User: How does a nanobody grip a helical surface where exposed greasy side chains sit beside charged and polar ones? My target is the DUF4325 domain-containing protein from Anaerostipes hadrus.

Target: MMIQLKSFTKDAASRTKGLQLKTKLEHAIKEERNISVDFDGIDKFASPFFNNSFSALGIQYGFGTIEKIELLNISDNGKLVFDSSIENAKFLTMVKKSPLPL

Starting nanobody: EVQLVESGGGLVQPGGSLRLSCAASGRTSSVSPMAWFRQAPGQEREFVAGITLSNGFTLYADSVRGRFTNSRDNSKNTLYLQMNSLRAEDTAVYYCAAIRFGSSSDNGGFGAIRYWGQGTLVTVSS

A model of the two together, with the target as the first chain:
Amino acid sequence: MMIQLKSFTKDAASRTKGLQLKTKLEHAIKEERNISVDFDGIDKFASPFFNNSFSALGIQYGFGTIEKIELLNISDNGKLVFDSSIENAKFLTMVKKSPLPL
Amino acid sequence: EVQLVESGGGLVQPGGSLRLSCAASGRTSSVSPMAWFRQAPGQEREFVAGITLSNGFTLYADSVRGRFTNSRDNSKNTLYLQMNSLRAEDTAVYYCAAIRFGSSSDNGGFGAIRYWGQGTLVTVSS
């Protein structure tokens, strides 16, 4: 299943658009589908978008599930914002588990 | 590898303040976040405060929020913990940690590697 961001948003920067993507991704995850997200046409990126989509799902379903999602046509800046959002979510998850095994 | 050296611990009265420092050296570019943990006698090591180095995202344990401030001097690779309004229950050995996340296939096992300092003792007592 491929989700084209440009079909419902002009940017990857807001919480509201992140939540819209979350809903689409969650349905595909529950159906155990191979997922691609196409960032073609998206030039603006900010943490609230990723925090409320990929990172929220990583917390809920595990980061291994999120790592299987293919990111197509994402800029270097977009990838940095994505990676930072995932790192923050992993850190949050780690600190809620005490003691930490590693 | 990464080496961490804590300092600034000591004896302080309730309501007092201390500032802990953690000097990091070695392969520090491969780790983020950095964090403070503490361990009181008979207790498991618990998270106190942390910061990601990529974007400065900070977290605090509920027990210290509002009293402790975590910060980093990027130019010196040094992590600080300002501890105010100290209480007897803050008595512990405080450890600095530097963390490298790997890939993970579940919520509980994302393969974090942690580097620890030797610890610095904080005692809050009259």

Expert: It has to cover the hydrophobic groups while giving the polar ones partners to replace water. Initially, binder Pro33, Phe47, Thr52, Leu59 and Phe101 surround target Phe91, while binder Ser32 and Ser54 hydrogen-bond to target Glu87. Numbering is sequential along each chain, not an antibody scheme. All structures and binding effects here are computed, not measured. Each mutant is built on and compared with the reference, the best design so far.

User: What is the verdict on Ile51Val+Gly108Asn?

Expert: Predicted to be beneficial, so it becomes the reference. Position 51 in CDR2 still only grazes target Phe91, and 108 in CDR3 trades a faint touch on target Lys97 for one on Thr93. The pose shifts: binder Phe57 gains target Leu92, while CDR3 loses a backbone hydrogen bond to target Gly64 and packing on Thr93 and Leu102. These contacts don't explain the gain.

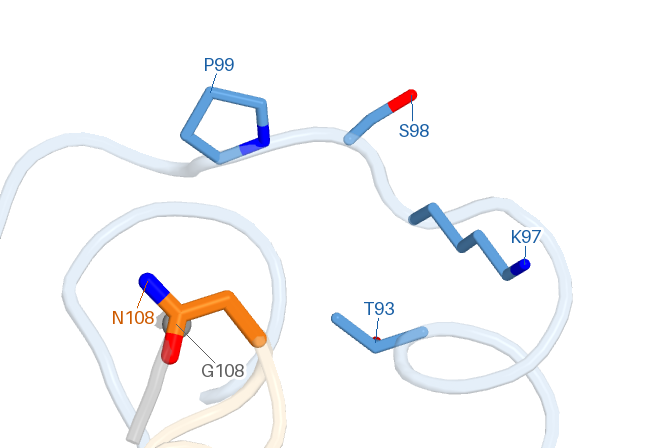
Gly108Asn near target Thr93 and Lys97, with the old side chain gray, the new one orange and target residues blue. The close-ups each come from a single predicted structure, whose polar contacts are dashed; the text goes by what most predictions agree on, which may be fewer bonds.

User: Should Ser32Asp+Gly50Asn+Ser105Phe be avoided?

Expert: Yes, predicted binding drops sharply, and no reliable pose emerges. Binder Ser32 in CDR1 hydrogen-bonds to target Glu87, which aspartate could repel. The other edits add bulk at marginal contacts, position 50 beside target Phe91 and 105 beside Phe63 and Lys90.

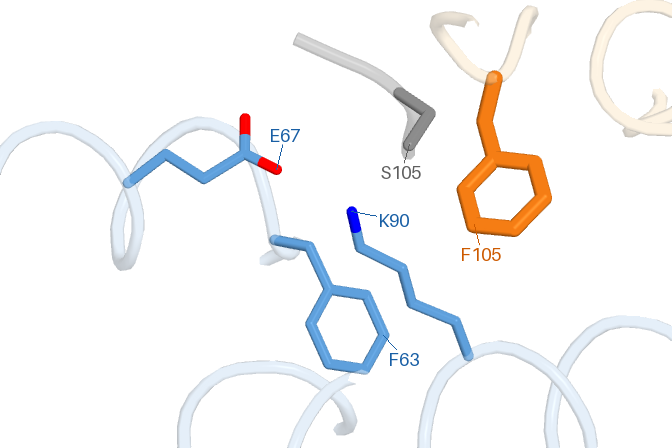
Ser105Phe laid onto the reference pose, with target Phe63, Glu67 and Lys90.

User: Does Pro33Phe+Asn107Asp improve binding?

Expert: No, predicted binding is far worse, with no dependable pose. Binder Pro33 lies against target Phe91, where a second large ring may not fit. Binder Asn107 only brushes target Thr93.

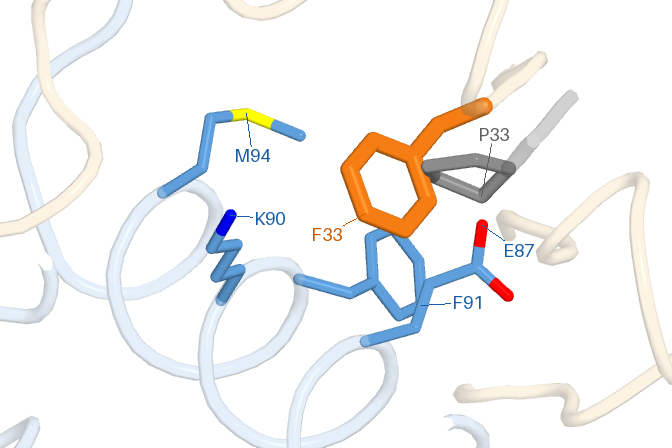
Pro33Phe with target Glu87, Lys90, Phe91 and Met94.

User: Is Ser54Tyr+Phe101Asp+Asp106Glu a gain, a loss or neutral?

Expert: A large predicted loss, leaving the pose uncertain. The edits remove the serine that bonds to target Glu87 and put a charge in place of the ring covering target Lys90, Phe91 and Met94. Either could be costly. Binder Asp106 hardly reaches target Phe63.

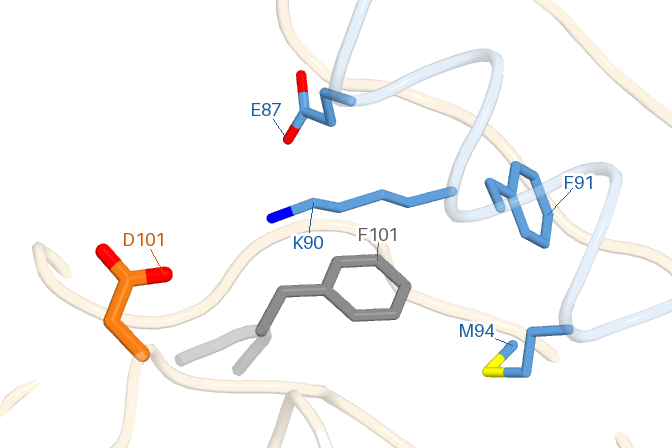
Phe101Asp laid onto the reference pose, with target Glu87, Lys90, Phe91 and Met94.

User: What does Pro33Val+Thr52Val+Gly109Ile do to affinity?

Expert: It raises predicted affinity, and all three edits carry forward. Val33 keeps the packing on target Phe91. Val52 still rests on target Glu87 and Phe91 but lacks threonine's hydrogen bond to Asn88, which binder Asn55 now supplies. Ile109 reaches target Met94, where glycine made no lasting contact. Added hydrophobic coverage plausibly outweighs the loss of binder Ser32's bond to target Glu87.

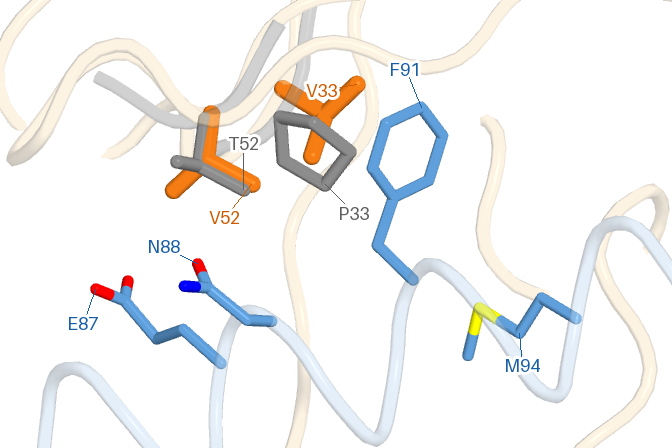
Thr52Val and Pro33Val with target Glu87, Asn88, Phe91 and Met94.

User: Does Ser54Trp+Asn55Ser+Phe57Tyr make the binder less effective?

Expert: Yes, much less in the prediction. Trp54 gives up the bond to target Glu87 and leans on Leu80. Ser55 retains asparagine's bond to target Asn88 but not the one to Ser84. Tyr57 sits on target Asn88 and Phe91 as phenylalanine does, so the two missing CDR2 hydrogen bonds are the likelier cause.

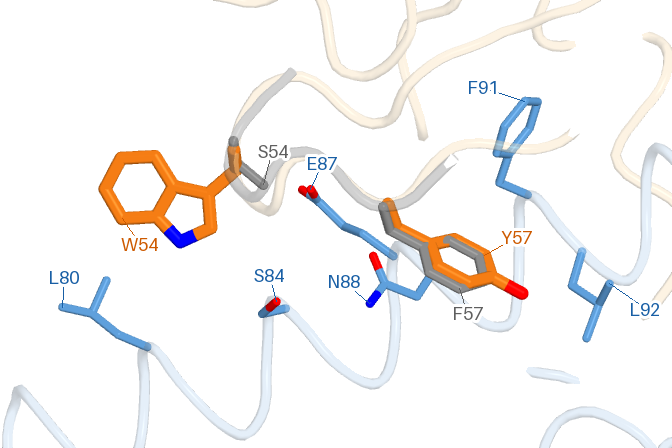
Phe57Tyr and Ser54Trp with target Leu80, Ser84, Glu87, Asn88 and Phe91.

User: And the verdict on Ser32Asn+Ser103Lys+Asn107Asp?

Expert: Beneficial in the model, making this the new reference. Where serine now only skims target Glu87, the longer Asn32 packs against it and forms a hydrogen bond, a plausible source of the gain. Lys103 stays marginal to target Glu67, Asp107 loses its faint contacts, and binder Ile109 picks up target Thr93. Since Asn107Asp is tolerated here, Pro33Phe looks the likelier problem in their earlier pairing.

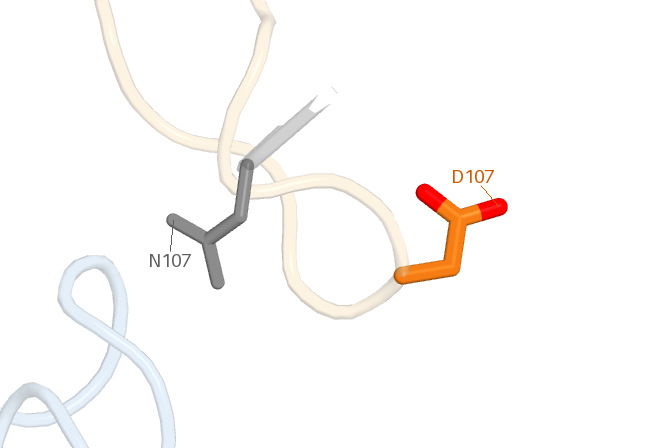
Asn107Asp with the old binder laid onto the new pose, and no target residue close enough to draw.

User: Is Val33Ser+Ser54Arg+Leu59Tyr one to avoid?

Expert: Yes, computed binding falls steeply. Arg54 replaces serine's hydrogen bond with a salt bridge to target Glu87, but the pose shifts and binder Asn32 and Val52 lose that glutamate. Tyr59 keeps target Phe91 and Leu92 but misses Val95, and Ser33 offers Phe91 a more polar neighbor. One new salt bridge apparently cannot repay all this.

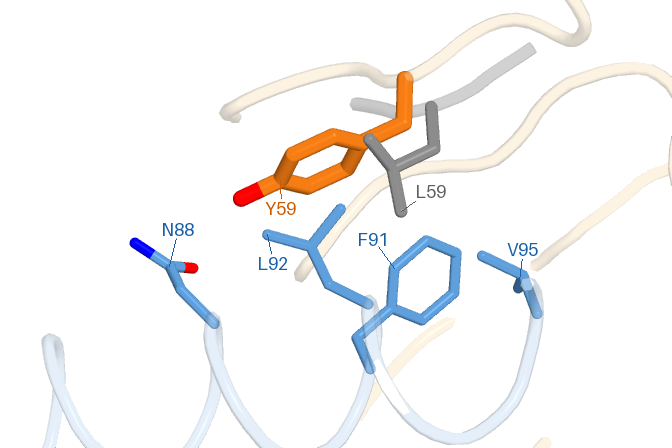
Leu59Tyr with target Asn88, Phe91, Leu92 and Val95.

User: Does Asn55His+Phe101Met+Ile109Gln strengthen binding?

Expert: No, it is predicted to weaken it greatly. His55 keeps the bond to target Asn88 but loses the one to Ser84. Met101 holds phenylalanine's partners and adds target Met94, while polar Gln109 abandons target Phe63 and Thr93. Binder Leu59 also slips off target Val95. Lost hydrophobic packing may matter more than fresh contacts, which include a bond from binder Gly102's backbone to target Lys90.

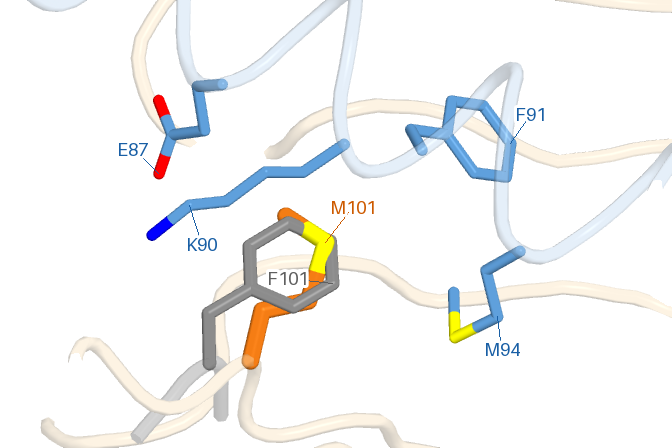
Phe101Met with target Glu87, Lys90, Phe91 and Met94.

User: How would you label Asn32Asp+Ser54His+Arg114Thr: gain, loss or neutral?

Expert: A heavy predicted loss, with no trustworthy pose. Both binder residues that hydrogen-bond to target Glu87 change, one to a like charge and one to a ring. Binder Arg114 in CDR3 merely grazes target Leu100 and Pro101, so suspicion falls on the first two edits.

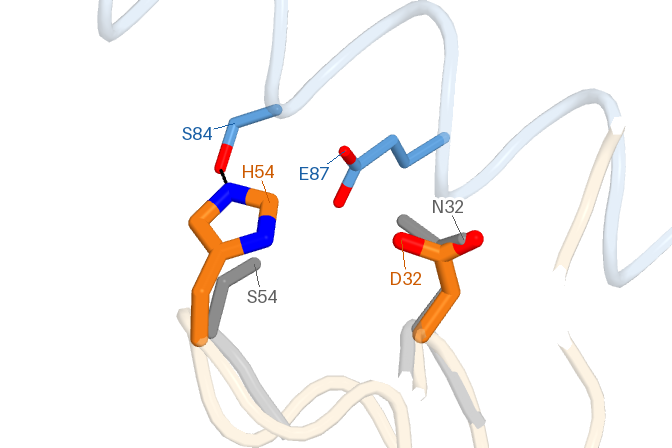
Ser54His and Asn32Asp with target Ser84 and Glu87.

User: What happens to affinity with Gly50Val+Ser54His?

Expert: Predicted affinity drops greatly, and the pose is unresolved. Binder Gly50 lies at the edge of target Phe91, perhaps without room for a side chain, and histidine may not reproduce serine's bond to target Glu87. Their effects can't be separated.

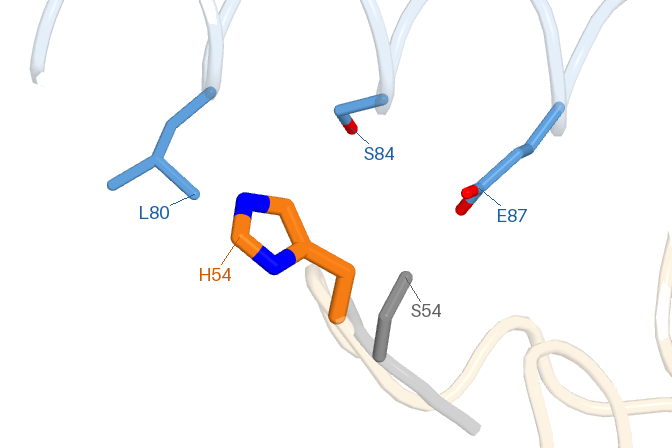
Ser54His with target Leu80, Ser84 and Glu87.

User: Does Gly50Val+Phe110Tyr+Arg114Trp leave the binder less effective?

Expert: Yes, far less by prediction, without a credible pose. Binder Ser54 is intact this time, which adds to the suspicion of Val50. However, the ring that rests on target Lys97 also gains a hydroxyl, and position 114 gains bulk near target Leu100 and Pro101.

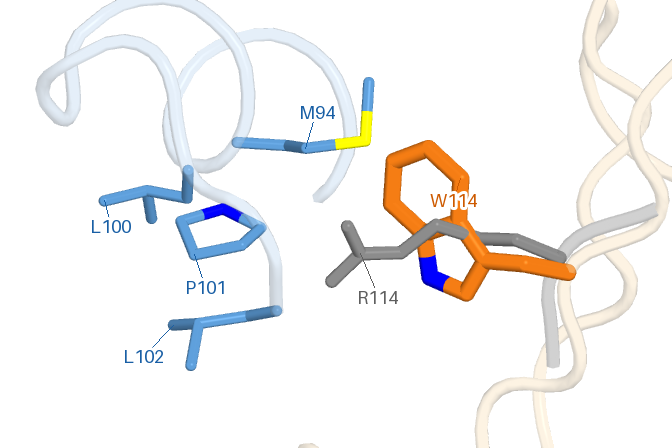
Arg114Trp laid onto the reference pose, with target Met94, Leu100, Pro101 and Leu102.

User: What is the verdict on Val51Ala+Ser54Asn+Phe101Arg?

Expert: Strongly detrimental in the model, with a different pose. Asn54 bonds to target Asn88 instead of Glu87, and Ala51 brushes target Leu92 instead of Phe91. Arg101 forms a salt bridge with target Glu87 and a hydrogen bond to Asn88, but leaves Lys90. Charge pairing may be a poor substitute for the aromatic ring.

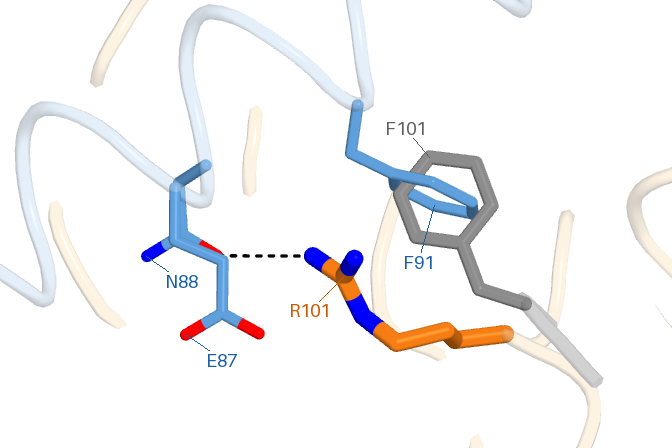
Phe101Arg with the old binder laid onto the new pose, beside target Glu87, Asn88 and Phe91.

User: Should I avoid Gly50Phe+Phe110Leu?

Expert: Yes, predicted binding falls a long way, and no pose is convincing. Phe50 may crowd the space beside target Phe91, while Leu110 removes the flat ring that lies on target Lys97.

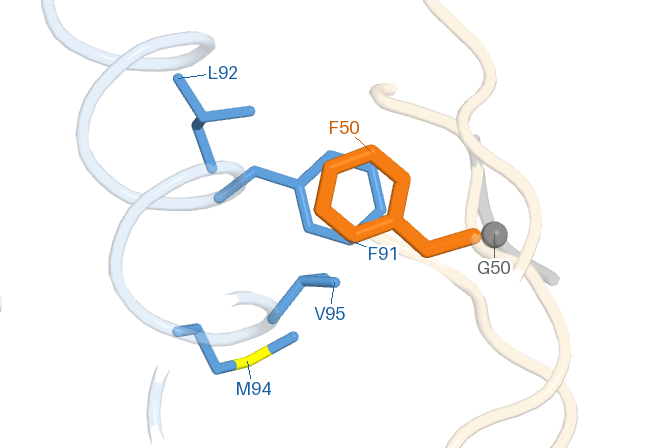
Gly50Phe laid onto the reference pose, with target Phe91, Leu92, Met94 and Val95.

User: Is binding improved by Ser54Tyr+Leu59Trp+Ser104Lys?

Expert: No, it is modelled as much worse, with no secure pose. Three working residues grow at once. Binder Ser54 bonds to target Glu87, and Leu59 fits against target Phe91, Leu92 and Val95. In the reference, binder Ser104 rests on target Phe63 and bonds to Glu67 through both backbone and side chain, a close fit that lysine may spoil despite its complementary charge.

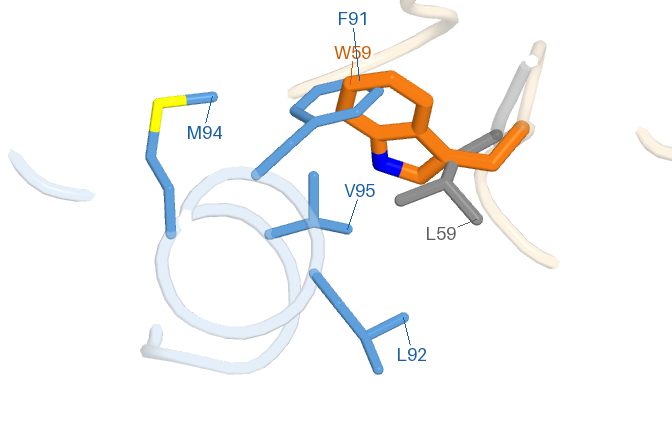
Leu59Trp laid onto the reference pose, with target Phe91, Leu92, Met94 and Val95.

User: Gain, loss or neutral for Gly50Met+Ser104Arg+Arg114Met?

Expert: A large computed loss, and the pose cannot be trusted. Polar, branched, aromatic and now flexible replacements for binder Gly50 all accompany losses, suggesting a lack of space. Arg104 may also disrupt the bonds to target Glu67, whereas position 114 has little contact to lose.

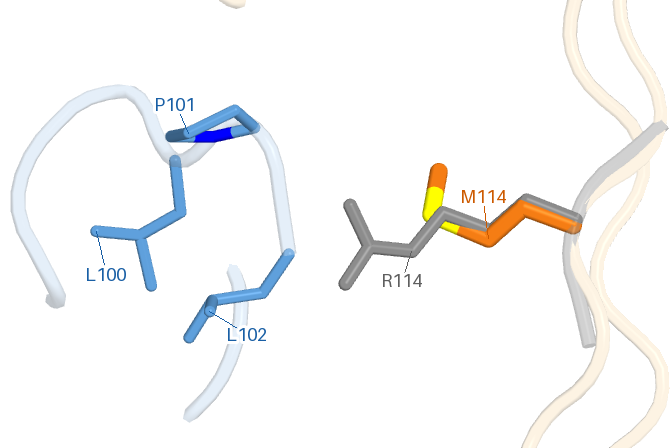
Arg114Met laid onto the reference pose, with target Leu100, Pro101 and Leu102.

User: How does Gly102Glu+Arg114Gln affect affinity?

Expert: It leaves predicted affinity about the same, so the reference stays. Glu102, like glycine, only skims target Lys90, and Gln114 loses the faint touch on target Leu100 and Pro101. As the pose shifts, binder Phe110 gains target Phe63 and Lys90 while Ile109 loses Thr93, changes that may cancel.

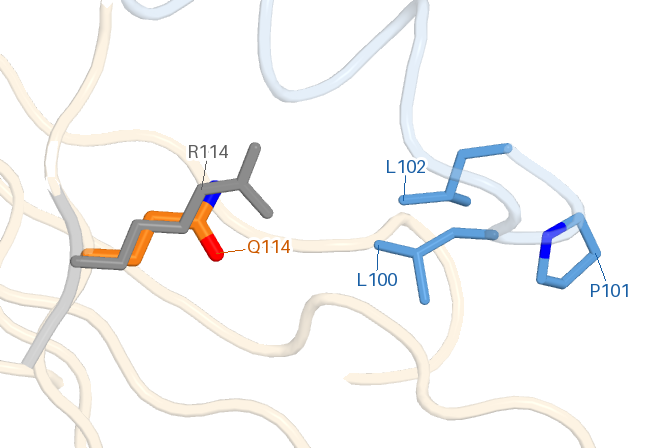
Arg114Gln with target Leu100, Pro101 and Leu102.

User: Does Asn55Arg+Leu59Pro+Asp106Leu make the binder less effective?

Expert: Yes, predicted to be far less effective, with no reliable pose. The edits remove the amide bridging target Ser84 and Asn88 and the leucine covering Phe91, Leu92 and Val95. Proline could also distort the binder's strand. Binder Asp106 has no lasting target contact.

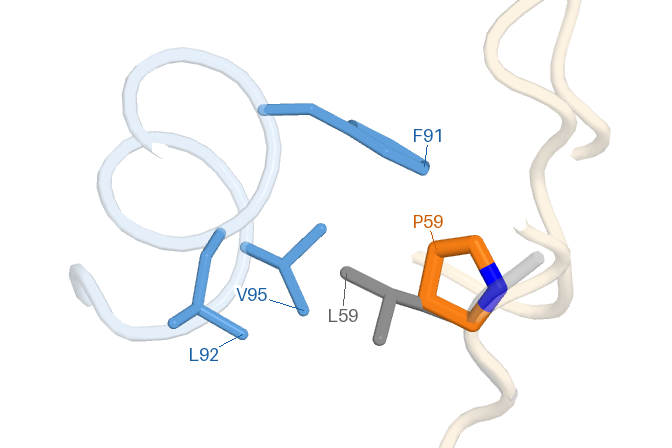
Leu59Pro laid onto the reference pose, with target Phe91, Leu92 and Val95.

User: Which design comes out best, and what does this target want?

Expert: The best carries Ser32Asn+Pro33Val+Ile51Val+Thr52Val+Ser103Lys+Asn107Asp+Gly108Asn+Gly109Ile. It is predicted to bind far better than the start, with a confidently modelled interface.

Final nanobody: EVQLVESGGGLVQPGGSLRLSCAASGRTSSVNVMAWFRQAPGQEREFVAGVVLSNGFTLYADSVRGRFTNSRDNSKNTLYLQMNSLRAEDTAVYYCAAIRFGKSSDDNIFGAIRYWGQGTLVTVSS

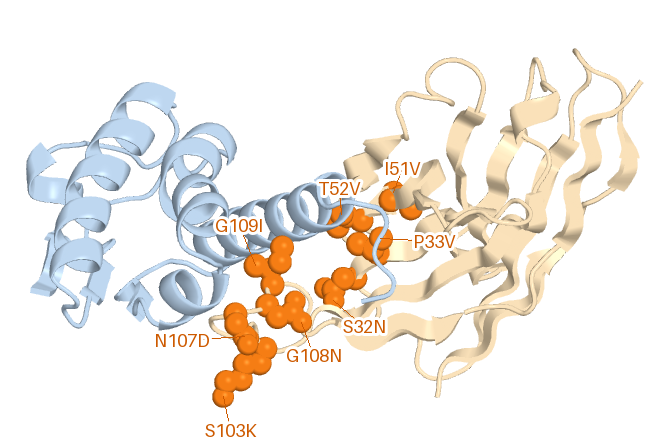
The final complex, with the target pale blue, the binder pale orange and side chains that differ from the start as orange spheres.

Edits always come in groups, so preferences at single positions are inferences. The predictions favor a hydrophobic collar around target Phe91: compact valines at binder 33 and 52, leucine at 59, and phenylalanines at 47, 57 and 101. In CDR3, Ile99 covers target Met94, Ile109 covers Phe63 and Thr93, and Phe110 rests on Lys97.

For the polar rim, they favor small, neutral hydrogen-bonding side chains: binder Asn32 and Ser54 for target Glu87, Asn55 for Ser84 and Asn88, and Ser104 for Glu67. Binder positions 102 and 114 appear to have some freedom.

They disfavor mutants with any side chain at binder 50, aspartate at 32, a large ring at 33 or 59, anything larger than serine at 54 or 104, or a charge at 101, even when a salt bridge forms.